The target is the bacterial small ribosomal subunit protein uS9.

Target sequence: MNEVKPESKSRPISSEAVRATGRRKTAVAAVSLSRGEGEIKVNNRRLKEYFRRDSLVTHVVAPLEATGMMGKVDIRCRAHGGGMSGQAGALRLGIARALARFEESSRRVLRKEEMLTRDPRMVERKKYGMVKARKRFQFSKR

Starting nanobody, numbered sequentially rather than by an antibody scheme: QVQLVESGGGLVQPGRSLRLSCAASGYTVSDHYNAWYRQAPGKQRELVASIDKFGDTKYADSVKGRFTISRDNGKNTVYLQMNSLKPEDTAVYYCNVLGPIYWGQGTQVTVSS

Folding the sequences together gives this model.
């Protein structure tokens, strides 16, 4: 039985889940991402039910908003360790990494938004100190 | 608390226009992804139009050129302008923010002679 997806014009995007792991302090989020209608489950609960705070929900889905993938992929996550804020950060990173593996155009956007690194300040030459000056710079190189 | 309230649906004849509104509270519409979805009887819910925080829009092929998503930041409201309506546009229309996490109650649009 060769019900393989027909040769489509788009790159063969795996119909199987893409996996990635995100970490933040002691929190770990194992992410499974696949094509879908935008369902997001964390430890078998809906995203809002799990994190409860709107600020954490917004933080977690930021990679999906940045790449335009909101509503196009389903995400299942197993999170453990740390507190809710740490787990939200871990999940955000895990989602970003999964998106970058799922679609190459997403990788470029996520790099520009610095969502693929565990500590974005470490990625830049983060000596001191020019954080506020760097704020006005941010239009040009993130 | 995020809340979304749709309005503007109704029964219209083919070729006419409707504007759907989604009044949001508990978040700022211009800061986030907003979308309109629709679900016809017996069919899966489908994306109709979206607008991201950068103002970039996307449309389903079936509505491209006829529907326009927009927002009014002063009223914290997202709109769907639906022109040249066809019977196949008949569905319950839902507004949505932050992907599948926050949904409105839906508003019925029926296009029929």

All structures and binding effects here are predictions drawn from computer-modelled interfaces, not measurements.

The first mutant changes leucine 98 to methionine in the binder's CDR3. Leu98 lightly touches the target's Val57, Thr58, Val61, Glu65 and Met70. With this swap, the nanobody is predicted to bind far more tightly than the starting design. Met98 keeps the same light contacts except for Val57, and the binder's Lys53 now rests against the target's Glu65. The local contacts hardly explain so large a gain, though an unbranched, flexible side chain may let the surrounding loops settle better. This mutant becomes the template, the design on which further swaps are made.

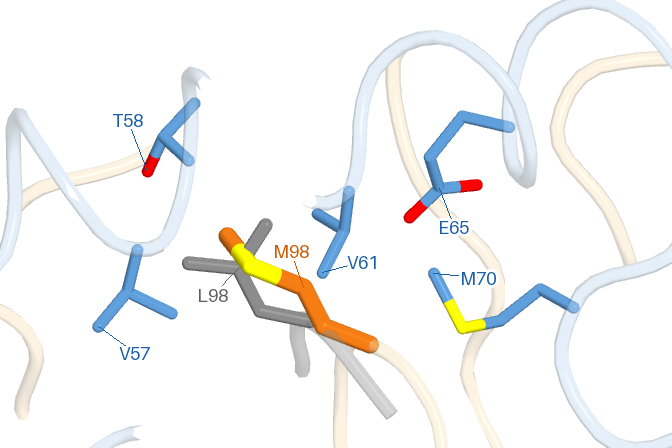
Leucine 98 to methionine near the target's Val57, Thr58, Val61, Glu65 and Met70, with the old side chain gray, the new one orange and target residues blue. Only one of the repeated predictions is pictured each time, with dashes for its possible hydrogen bonds; a bond that most other predictions lack is treated as absent in the text.

In CDR1, the next swap is histidine 32 to glutamine. His32 lies against the target's helical Glu65 and forms a hydrogen bond with it. In the glutamine mutant, the predicted association is much weaker than in the template, and the binder cannot be placed with confidence. Glutamine can also donate hydrogen bonds, so the flat ring of histidine probably supplies a fit that a flexible amide does not. His32 stays.

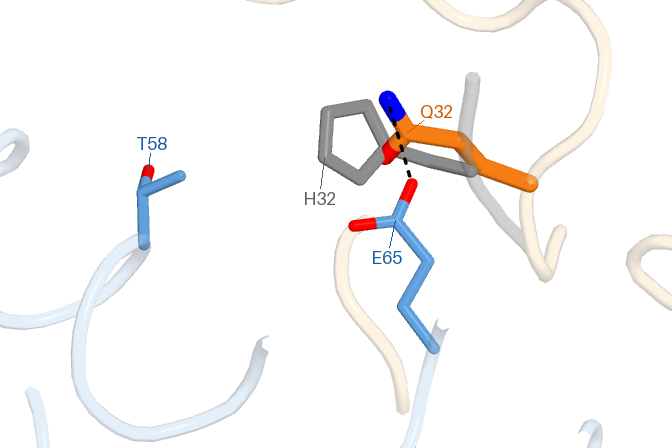
Histidine 32 to glutamine, shown with the target's Thr58 and Glu65.

Another mutant takes tyrosine 102 to tryptophan in CDR3. Tyr102 sits against the target's Lys48, Asp54 and Val57 and is hydrogen-bonded to Asp54. Under this swap, interaction with the target is expected to be strongly disfavored, and no reliable arrangement of the complex emerges. Tryptophan remains aromatic, but it is bulkier and lacks the hydroxyl, which may spoil both the packing and the bond to Asp54. The template keeps Tyr102.

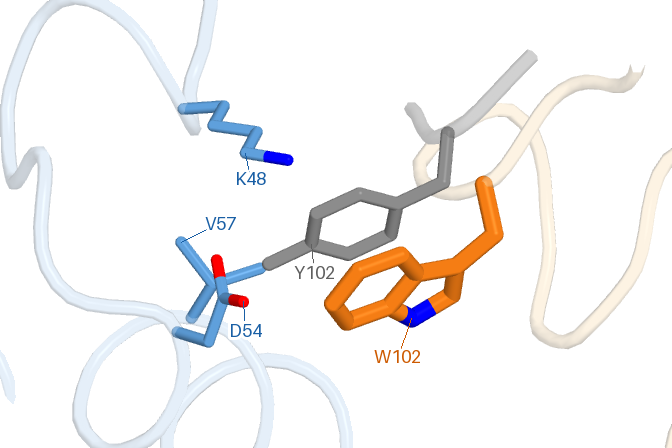
Tyrosine 102 to tryptophan beside the target's Lys48, Asp54 and Val57.

Next door, isoleucine 101 is changed to leucine. Ile101 makes nonpolar contact with the target's Leu47 and Val57, both in helices. Against the target, the leucine form is predicted to perform far worse than the template, with its position left uncertain. The two side chains are isomers, so greasiness alone is evidently not enough. Isoleucine branches next to the backbone, and that shape may suit the surface or steady the loop. The swap is dropped.

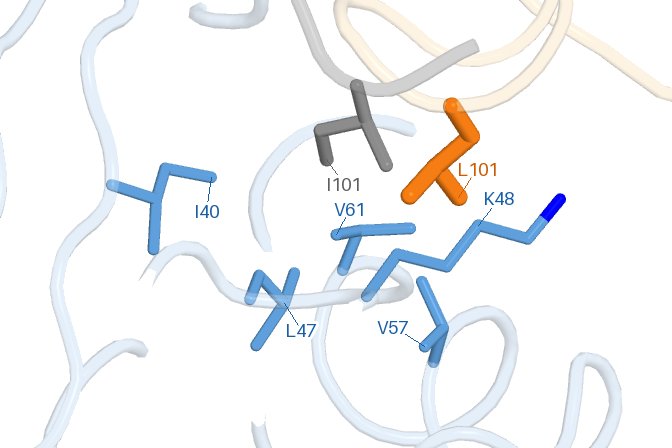
Isoleucine 101 to leucine among the target's Ile40, Leu47, Lys48, Val57 and Val61.

Also in CDR3 comes glycine 99 to glutamate. Gly99 only grazes the target's Met70. Applied to the template, the swap is computed to disfavor binding heavily, and it yields no trustworthy complex. Glycine takes little room and allows backbone angles that other residues resist, and either property could matter here. A negative charge near the target's Glu65 might add to the cost. Gly99 is retained.

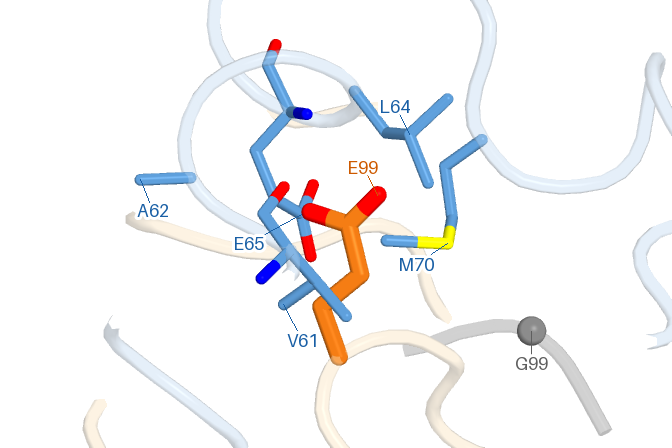
Glycine 99 to glutamate, laid onto the template's pose, with the target's Val61, Ala62, Leu64, Glu65 and Met70.

Back in CDR1, the swap is aspartate 31 to asparagine, at a residue that has only marginal contact with the target's Glu65. Predicted binding falls far below the template's, and the binder has no well-defined placement. The contacts do not explain this, since removing a negative charge near a glutamate would seem harmless. Asp31 may help to shape its own loop, and it stays.

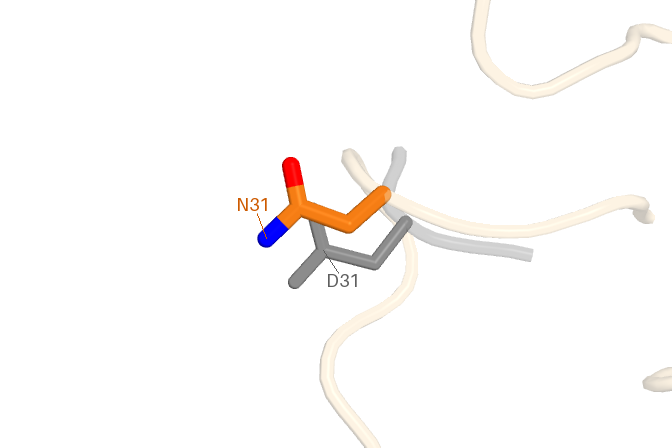
Aspartate 31 to asparagine, with no target residue close enough to be drawn.

The following mutant changes glycine 99 to glutamine, again at the binder's faint contact with the target's Met70. It is predicted to bind much more loosely than the template, and how it would dock is unclear. Glutamine is about the size of glutamate but neutral, so charge alone is unlikely to account for the earlier loss. The swap is set aside.

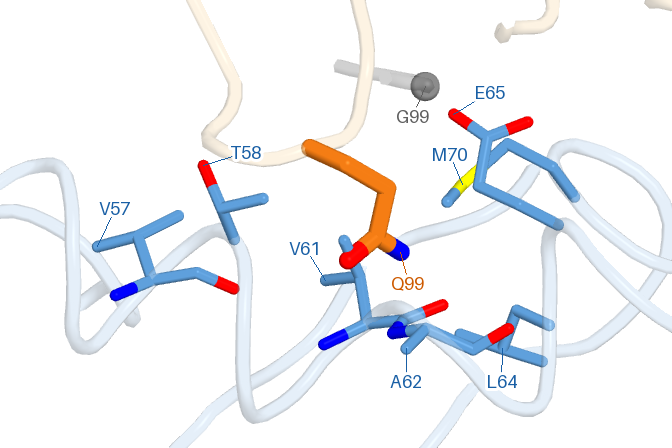
Glycine 99 to glutamine, laid onto the template's pose, with the target's Val57, Thr58, Val61, Ala62, Leu64, Glu65 and Met70.

Glycine 99 to isoleucine puts a branched, nonpolar side chain where the binder brushes the target's Met70. In this mutant, the modelled association is far weaker than in the template, again without a dependable binding geometry. A hydrophobic residue might suit a neighboring methionine, but it fares poorly just as the polar ones do, which points to bulk or backbone strain. The template is unchanged.

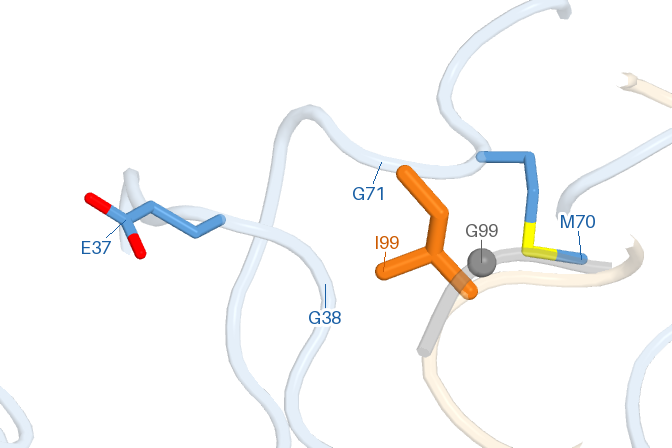
Glycine 99 to isoleucine, laid onto the template's pose, with the target's Glu37, Gly38, Met70 and Gly71.

With glycine 99 to methionine, that same slight touch on the target's Met70 is offered a nonpolar side chain that is unbranched and pliable. Interaction is expected to be strongly disfavored relative to the template, and the binder's placement is unresolved. Charged, polar, branched and flexible replacements all lose heavily, so the likeliest reading is that the loop needs glycine's small size or backbone freedom. Gly99 remains.

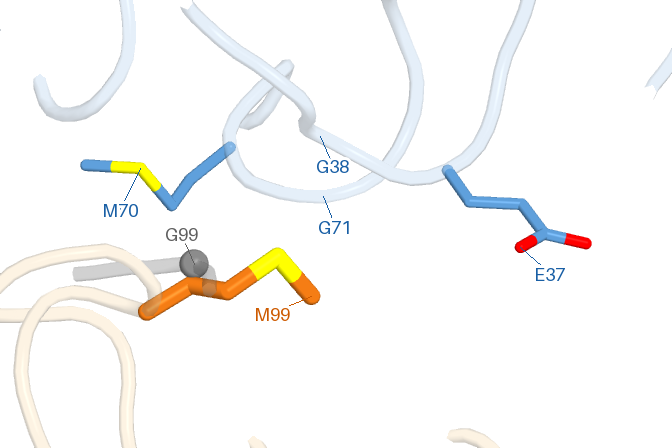
Glycine 99 to methionine near the target's Glu37, Gly38, Met70 and Gly71.

In CDR1, a further mutant changes tyrosine 33 to valine. Tyr33 forms a backbone hydrogen bond to the target's Glu65 and leans on Met70 and Gly71 in the loop beyond that helix. The valine form is predicted to perform much worse than the template, and no convincing complex is found. A backbone bond can in principle survive a swap, so the loss probably comes from giving up the broad aromatic ring for a short, branched side chain. Tyr33 is kept.

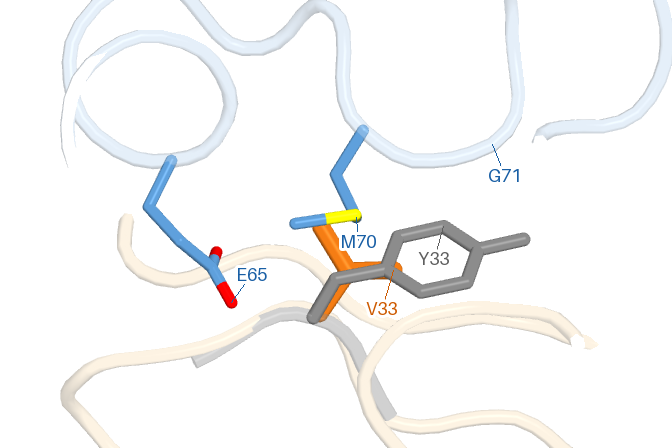
Tyrosine 33 to valine, laid onto the template's pose, with the target's Glu65, Met70 and Gly71.

The next swap is proline 100 to arginine in CDR3, where Pro100 rests on Gly38 in a target loop. Applied to the template, it is computed to favor binding. Arg100 keeps the contact with Gly38 and adds no new partner, so the contacts leave the gain unexplained. The target's Gly38 is flanked by Glu37 and Glu39, however, and a positive charge may be drawn to this acidic stretch even without a salt bridge. This mutant, carrying Met98 and Arg100, becomes the template.

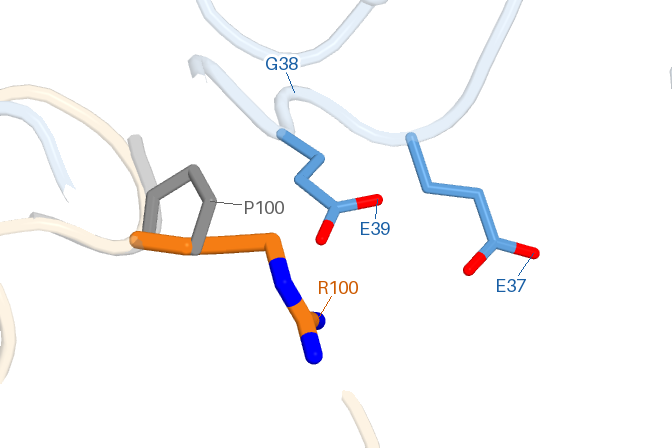
Proline 100 to arginine beside the target's Glu37, Gly38 and Glu39.

Arginine 100 to glutamate then reverses the charge of the binder residue lying on the target's Gly38. Predicted binding drops sharply from that of the new template. The binder shifts on the target, and Glu100 forms a salt bridge with the target's Arg46 in place of the Gly38 contact. Repulsion from Glu37 and Glu39 would fit the order seen here, with arginine ahead of neutral proline and glutamate far behind arginine. A new salt bridge need not mean a better interface when the rest of the binder moves with it. Arg100 stays.

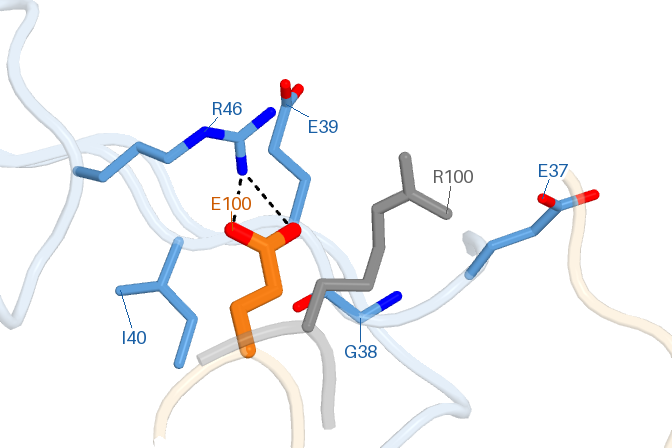
Arginine 100 to glutamate, shown with the target's Glu37, Gly38, Glu39, Ile40 and Arg46.

Another CDR1 mutant takes tyrosine 33 to isoleucine. In the current template, Tyr33 retains its backbone bond to the target's Glu65 and its contact with Met70. The mutant is predicted to bind far more loosely, with no credible docking arrangement. Isoleucine is larger than valine but likewise branches next to the backbone, and neither seems able to stand in for a flat ring against the target's Met70. The swap is not kept.

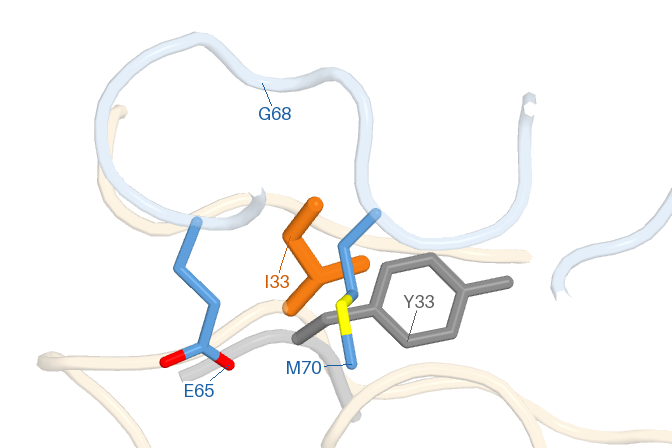
Tyrosine 33 to isoleucine near the target's Glu65, Gly68 and Met70.

In CDR3, isoleucine 101 to lysine alters a residue that now lies against the target's Val57. In the lysine mutant, the computed association is much weaker than in the template, and the binder's orientation is in doubt. A charged side chain is a poor partner for valine, but since leucine also loses heavily, the shared cause is probably the loss of isoleucine's particular shape. Ile101 is retained.

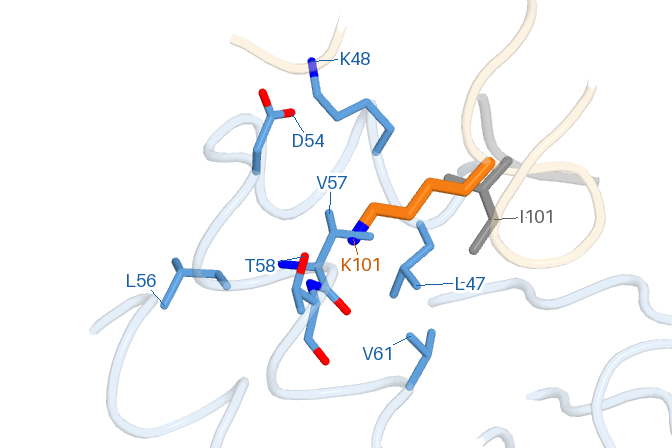
Isoleucine 101 to lysine, laid onto the template's pose, with the target's Leu47, Lys48, Asp54, Leu56, Val57, Thr58 and Val61.

In CDR2, the swap is phenylalanine 54 to leucine. The binder's Phe54 sits against the target's Ala66, near the end of a helix. Under this swap, interaction with the target is expected to be favored over that of the template. Leu54 contacts the target's Gly68 instead, in the adjoining loop. A smaller nonpolar side chain may nestle more easily where the helix turns into the loop, although the change of partner alone does not establish why. The swap is carried forward.

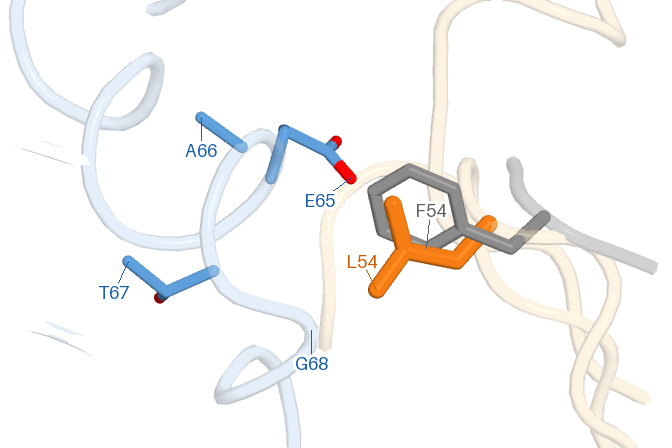
Phenylalanine 54 to leucine beside the target's Glu65, Ala66, Thr67 and Gly68.

The best design overall combines leucine 98 to methionine, proline 100 to arginine and phenylalanine 54 to leucine. It is predicted to bind far better than the starting nanobody, and its interface is modelled with confidence.

Final sequence: QVQLVESGGGLVQPGRSLRLSCAASGYTVSDHYNAWYRQAPGKQRELVASIDKLGDTKYADSVKGRFTISRDNGKNTVYLQMNSLKPEDTAVYYCNVMGRIYWGQGTQVTVSS

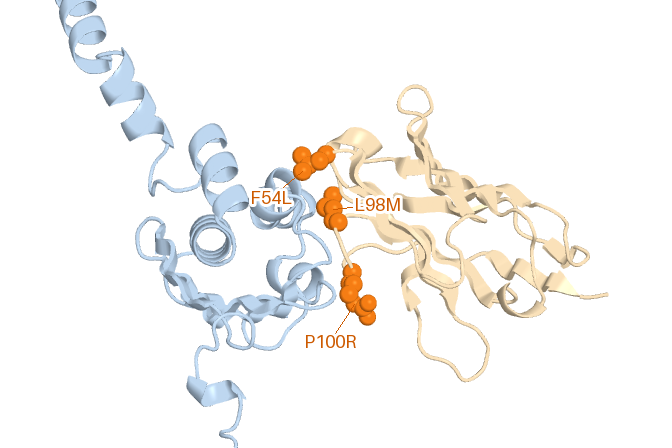
The whole final complex, with the target pale blue, the binder pale orange and the side chains that differ from the start shown as orange spheres.

The predictions favor a binder anchored at two places on the target's helical surface. At the target's Glu65, the binder's His32 and the backbone of Tyr33 provide hydrogen bonds, Lys53 lies alongside, and Tyr33 also covers the target's Met70. At the target's Lys48, Asp54 and Val57, the binder's Tyr102 supplies an aromatic ring and a hydrogen bond to Asp54, while Ile101 sets a branched nonpolar side chain against Val57. The framework residue Val2, which is never varied, adds contact and a backbone bond to Asp54.

Around these anchors, the predictions favor a flexible methionine at binder position 98, a positively charged arginine at 100 facing the acidic loop around the target's Gly38, and leucine rather than phenylalanine at 54, against the target's Gly68. They argue against a negative charge at binder position 100, sizeable side chains at 99 and branched aliphatic ones at 33. They also warn against the seemingly mild swaps tried at Asp31, His32, Ile101 and Tyr102, where similar chemistry does not preserve the modelled fit.